A tryptophan in a surface loop is the most distinctive residue of this site on the target, a DNA polymerase beta domain protein region from Pyrodictiaceae. The structures and binding outcomes described here are computer predictions, not measurements.

Target sequence: MSTARFMIERLRRLLAWRRYAAIVAEAAREALGEVEVYVIGGAAEGRLTALSDLDVLLVLPWEPRPEEHGRISRMVYEKAVEKGLPWDYPLNLHIAGPESRREYERLAKRMIRIL

Starting 94-residue minibinder: SAIEELQALFREVRADPALADMVARLLADLKRGGIDEERFRQFLSRVENRVEQLDAADRREREAGRTGPESREISARLSAYRGLAARARRILAQ

The two are predicted to dock like this:
Amino acid sequence: MSTARFMIERLRRLLAWRRYAAIVAEAAREALGEVEVYVIGGAAEGRLTALSDLDVLLVLPWEPRPEEHGRISRMVYEKAVEKGLPWDYPLNLHIAGPESRREYERLAKRMIRIL
Amino acid sequence: SAIEELQALFREVRADPALADMVARLLADLKRGGIDEERFRQFLSRVENRVEQLDAADRREREAGRTGPESREISARLSAYRGLAARARRILAQ
Repeated sequence: MSTARFMIERLRRLLAWRRYAAIVAEAAREALGEVEVYVIGGAAEGRLTALSDLDVLLVLPWEPRPEEHGRISRMVYEKAVEKGLPWDYPLNLHIAGPESRREYERLAKRMIRIL
Repeated sequence: SAIEELQALFREVRADPALADMVARLLADLKRGGIDEERFRQFLSRVENRVEQLDAADRREREAGRTGPESREISARLSAYRGLAARARRILAQ
């Protein structure tokens, strides 16, 4: 498949981000229980390009240690893939708790709550 | 050297659209005499995100018993991204 066709398909999937964000939010709820889910970054601010990712912020009711981020992401990705998230979907998960979410709130122009 | 390790790392990843923008910025940092540590940590975080997504997909392929070209590509990408993450972690620890 040509590079141009690959990039067009990538953009098409990215423009459908609301569908995939919903899959990720349901996966997060099932894997983690109580969790808030937000879309941030380019999707939330209306500036997606073919090179963008969908940035999803997961906010837990406790403050996860940095070494726990991989395990939490793995739990969510396992459920999301099971629910139909493509293996090559350009998703970037961010993990936060009540304290670390303040940095995201300070830097983000918009946060769109999904869950 | 750390610079040679960084150059080798970035050479491997510059073709990946998911990482291309971050790599371009990190290469610009190198030209200016140093890597912004926060930008490098963000790069590592994105690579680790890809590892977890690919690991989940690879596991699902194995559970289904699939061995076709897509399953092999997922496995190969997982291996490459794990290696990339390990190299980036070593550099950051220095």

The binder meets the target mainly through its helices 3 and 4, which converge on that tryptophan, Trp87. Each substitution is made in the running best, initially the starting design.

## Round 1: R46N

When introduced into this binder, R46N is predicted to impair binding severely. Arg46, in helix 3, packs against target Asp53 and forms a salt bridge with it. Asparagine is shorter and neutral, so probably cannot replace that pairing, and the variant has no reliable docked position.

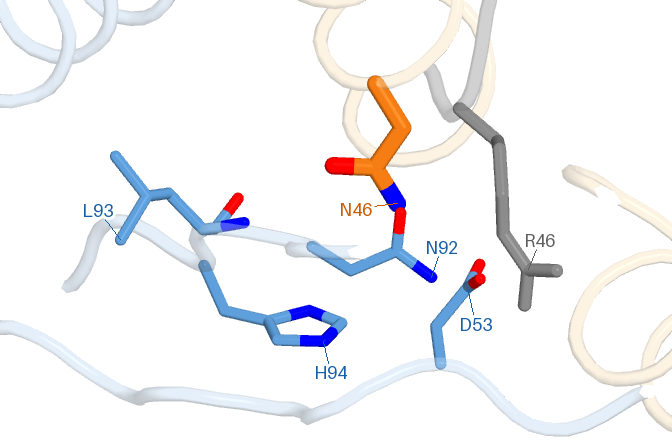
R46N near target Asp53, Asn92, Leu93 and His94, with the old side chain gray, the new one orange and target residues blue. Only one of the repeated predictions is pictured each time, with dashes for its possible hydrogen bonds; the description keeps to bonds found in a majority of the models.

## Round 2: A56L

Under A56L, predicted affinity drops sharply. Ala56 of helix 3 lies against target Tyr77, Glu78 and Val81. With leucine the placement becomes uncertain, suggesting that this space fits a methyl group but little more.

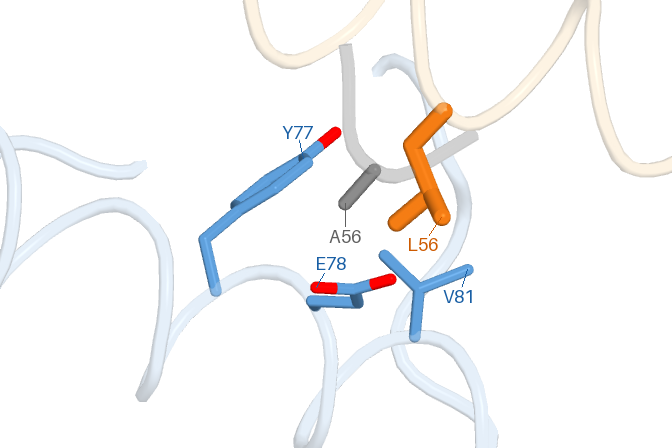
A56L beside target Tyr77, Glu78 and Val81.

## Round 3: N49D

Given N49D, the variant is expected to bind far less well than the running best. Asn49, in helix 3, hydrogen-bonds to target Tyr77, Asn92 and the Leu93 backbone. Aspartate keeps the shape but adds a charge and cannot donate hydrogen bonds, which may be why no convincing complex emerges.

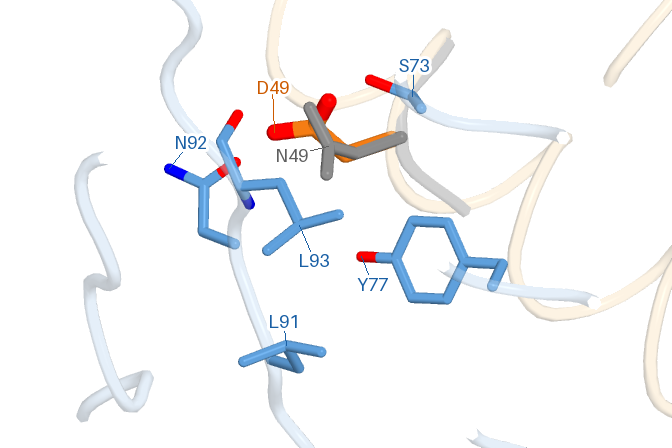
N49D overlaid on the earlier pose, near target Tyr77, Asn92 and Leu93.

## Round 4: E73D

The E73D variant is a much weaker predicted binder than the running best. Glu73 of helix 4 rests against target Trp87. Aspartate retains the charge, yet docking becomes unreliable, so the missing methylene may matter for covering the ring.

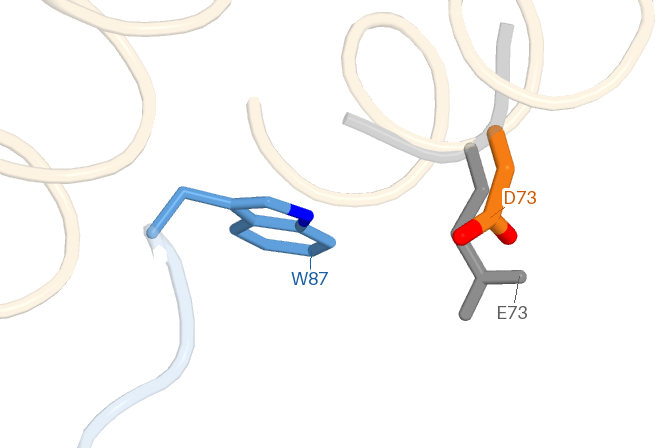
E73D beside target Trp87.

## Round 5: E70S

Introducing E70S greatly impairs modelled binding. Glu70, also in helix 4, both packs against target Trp87 and hydrogen-bonds to it. Serine is probably too short for either role, and the binder's position is left unresolved.

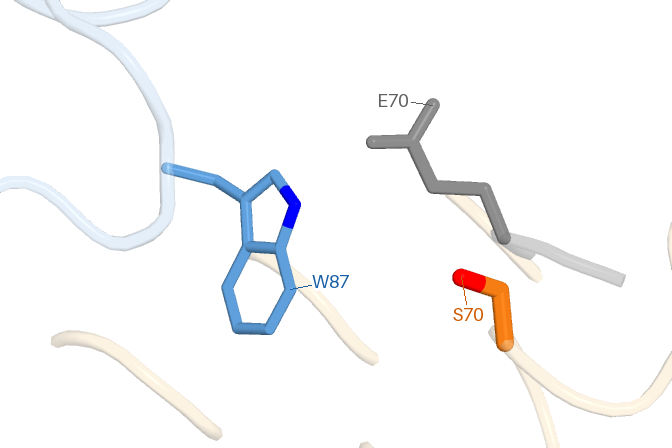
E70S beside target Trp87.

## Round 6: I74N

Under I74N, computed affinity falls steeply. Ile74 gives helix 4 a hydrophobic contact with target Trp87. A polar amide is presumably a poor partner for the indole ring here, and no dependable binding mode remains.

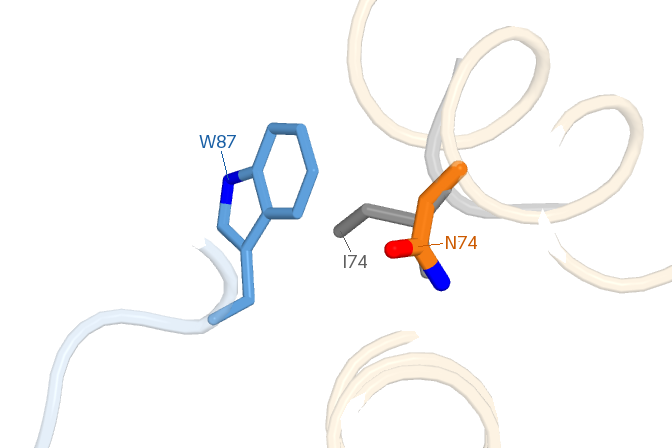
I74N overlaid on the earlier pose, beside target Trp87.

## Round 7: E52S

Given E52S, the variant is expected to surpass the running best in binding. Glu52 of helix 3 contacts target Arg74 and Tyr77, forming a salt bridge with the arginine, whereas serine keeps only the Tyr77 contact. Elsewhere, binder Arg46 gains a salt bridge to target Asp55, and binder Ala56 loses touch with target Val81. The smaller side chain may let the helix settle more favorably. E52S is carried forward.

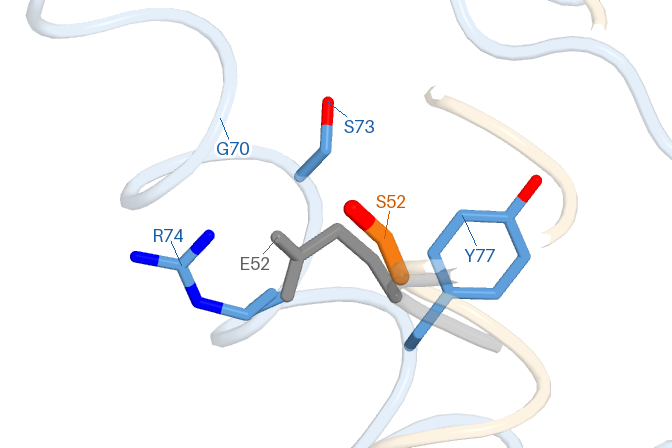
E52S near target Gly70, Ser73, Arg74 and Tyr77.

## Round 8: A57S

The A57S variant is predicted to be a far weaker binder than the running best. Ala57 of helix 3 only grazes target Trp87, yet serine leaves the docking in doubt. So light a contact hardly explains this, although a hydroxyl may suit both the ring and the helix less well.

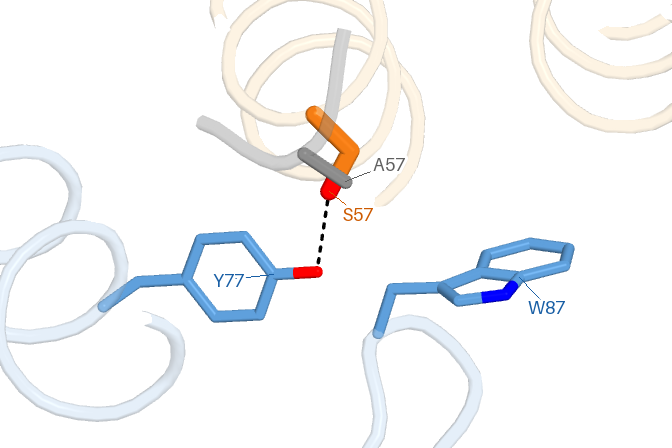
A57S near target Tyr77 and Trp87.

## Round 9: E63R

When introduced into this binder, E63R improves predicted binding. Glu63 of helix 3 has no persistent target contact, while arginine just reaches target Glu78. Binder Asn49 gains packing against target Tyr77 but loses its hydrogen bond to Asn92. Binder Ser52 bonds to the target's Gly70 backbone, and binder Arg60 leaves target Glu82. A positive charge plausibly suits this acidic patch. E63R is retained.

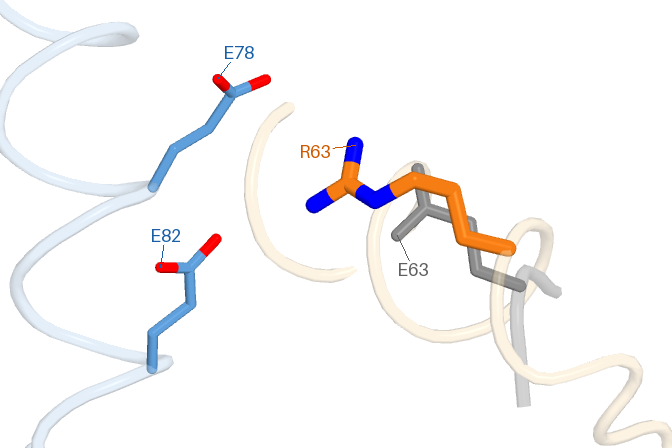
E63R near target Glu78 and Glu82.

## Round 10: N49R

Under N49R, modelled affinity goes down sharply. Binder Asn49 now packs against target Tyr77, Asn92 and Leu93, hydrogen-bonding to the tyrosine and the leucine backbone. Arginine, like aspartate, yields no trustworthy complex. Together they suggest a need for a compact, neutral group that can both donate and accept hydrogen bonds.

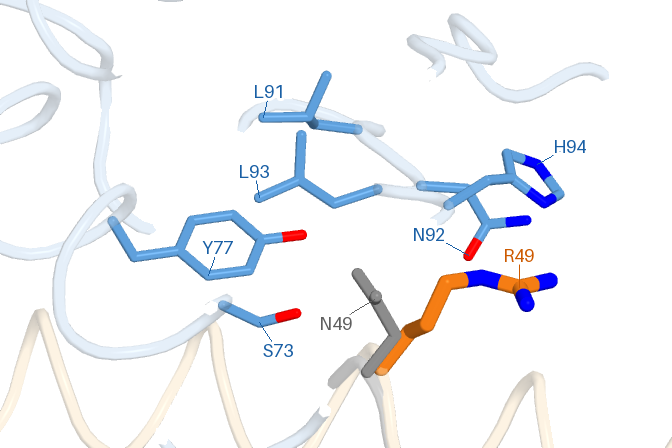
N49R overlaid on the earlier pose, near target Tyr77, Asn92 and Leu93.

## Round 11: Q53F

Given Q53F, the variant is expected to fall far short of the running best. Gln53 of helix 3 lies against target Tyr77 and hydrogen-bonds to the backbone of target Trp87 and Tyr89. Phenylalanine is bulkier and cannot make these bonds, a likely reason that no clear docking is found.

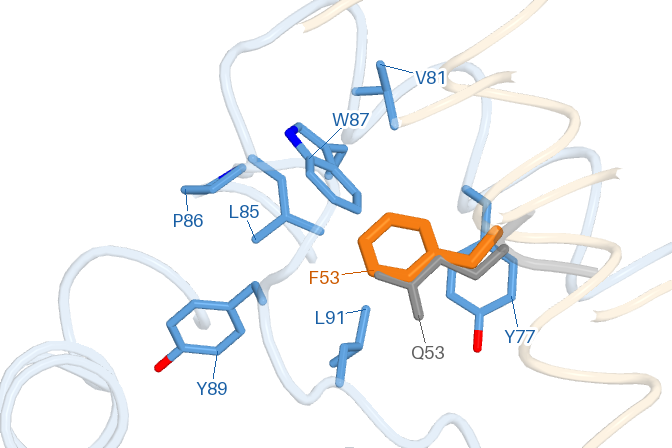
Q53F among target Tyr77, Pro86, Trp87 and Tyr89.

## Round 12: R50H

The R50H variant is a much poorer binder than the running best in the predictions. Arg50 of helix 3 sits near the like charge of target Arg10, but forms a salt bridge with target Asp53 and a hydrogen bond to the Leu91 backbone. Histidine, shorter and mostly neutral, probably sacrifices both, and the binder's placement becomes doubtful.

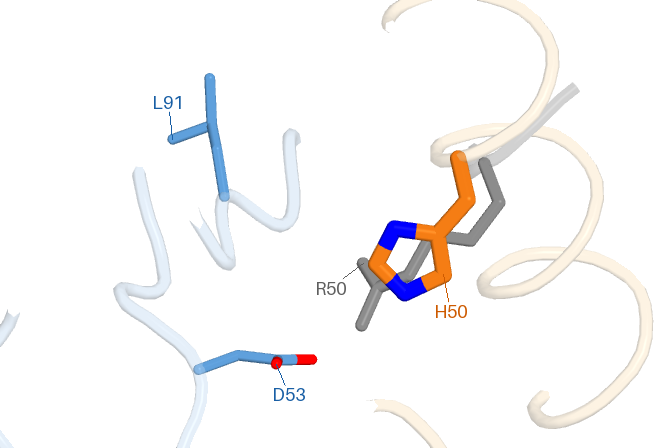
R50H near target Asp53 and Leu91.

## Round 13: Q53E

Introducing Q53E strongly impairs computed binding. Glutamate matches the size of binder Gln53, but cannot donate hydrogen bonds to the backbone of the target's Trp87 loop and brings a charge close to it. Again no credible complex results. With Q53F, this suggests that the amide itself matters.

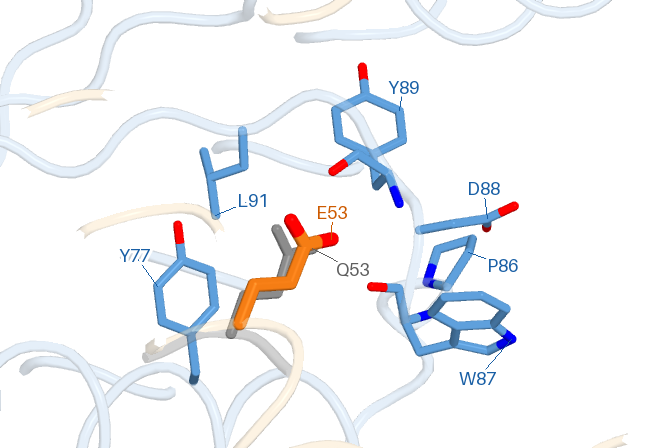
Q53E overlaid on the earlier pose, near target Tyr77, Pro86, Trp87 and Tyr89.

## Round 14: E37R

Under E37R, predicted affinity goes up. Neither glutamate nor arginine at this helix 3 position makes lasting contact with the target. Binder Asn49 regains its hydrogen bond to target Asn92, and binder Gln53 packs against target Trp87 and bonds to the Pro86 backbone. Binder Ser52 loses its bond to target Gly70, and binder Asp55 its salt bridge to target Arg74. The effect appears indirect, and the contacts do not reveal its cause. E37R is carried forward.

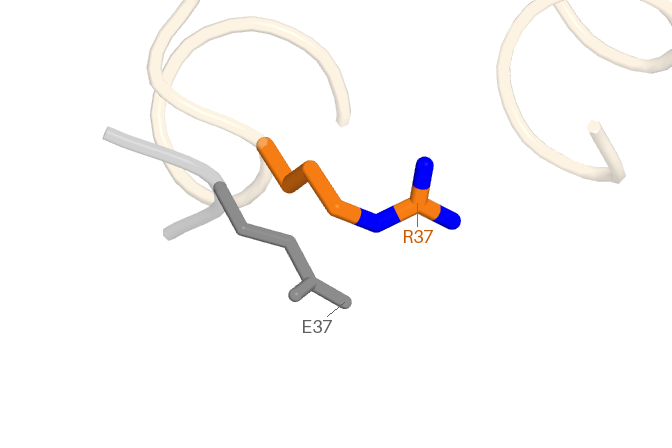
E37R, with no target residue close enough to be drawn.

## Round 15: D21N

Given D21N, the variant is expected to bind less well than the running best. Aspartate and asparagine at this helix 2 position both pack against target Leu51. Binder Asp55 recovers its salt bridge to target Arg74, but binder Arg59 approaches that same positive charge and binder Ser52 loses contact with it. Binder Gln53 gives up its Pro86 bond and Trp87 packing on the target. These distant shifts may account for the decline, which the local contact does not explain.

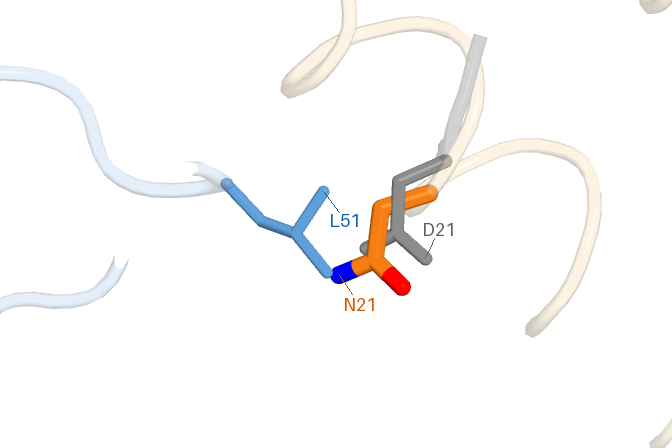
D21N beside target Leu51.

## Round 16: A18E

The A18E variant is a far weaker predicted binder than the running best. Ala18 of helix 2 lightly brushes target Arg10, Leu51, Ser52 and Asp53. Glutamate packs against target Phe6 and forms a salt bridge with Arg10, but lies near the negative Asp53. Binder Pro17 loses contact with target Arg10 and Leu51, and binder Asn49 no longer packs against target Tyr77. Repulsion and disturbed packing seem to outweigh the new ion pair.

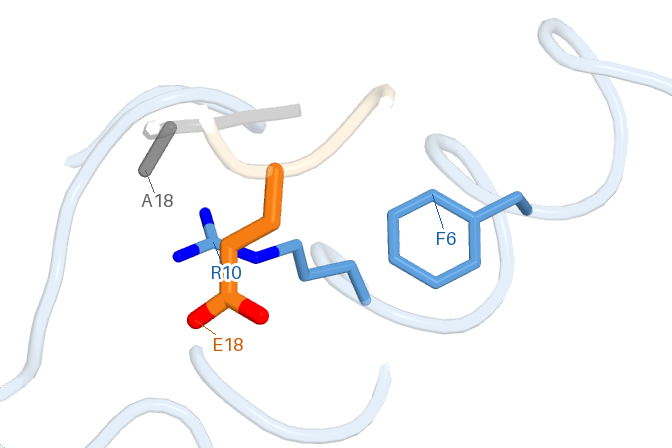
A18E near target Phe6 and Arg10, with the old binder overlaid on the new pose.

## The resulting design

The best design combines E52S, E63R and E37R. It has a confidently modelled interface and is predicted to bind far better than the starting design.

Final sequence: SAIEELQALFREVRADPALADMVARLLADLKRGGIDRERFRQFLSRVENRVSQLDAADRRERRAGRTGPESREISARLSAYRGLAARARRILAQ

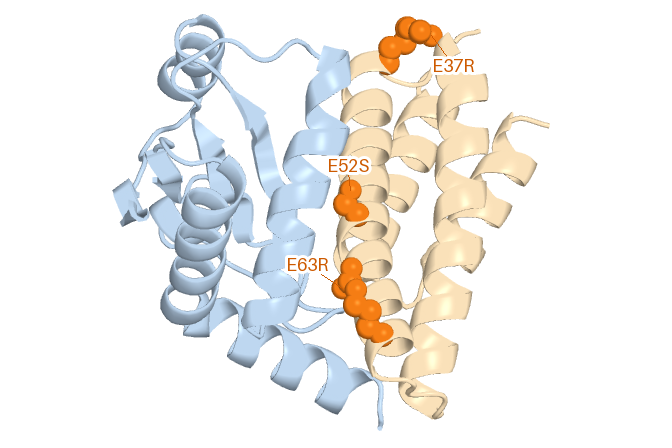
The final complex, with the target pale blue, the binder pale orange and side chains that differ from the start as orange spheres.

## What the target wants from a binder

The predictions favor enclosing target Trp87 with binder Leu54, Ala57, Glu70, Glu73, Ile74 and Arg77. Shortening the glutamates or making positions 57 or 74 polar is disfavored. Along helix 3, they favor neutral amides at binder positions 49 and 53, bonding to the target's Asn92–Leu93 strand and Trp87 loop, over the charged or aromatic replacements tried.

The preferred binder presents arginines at 46 and 50 to target Asp53, and at 63 to target Glu78, a salt bridge in the final model. Small residues are favored facing target Tyr77: serine at binder position 52, and alanine rather than leucine at 56. For less clear reasons, arginine is preferred at 37 and aspartate at 21. Alanine is favored over glutamate at 18, where a new salt bridge comes with a nearby like charge and lost packing.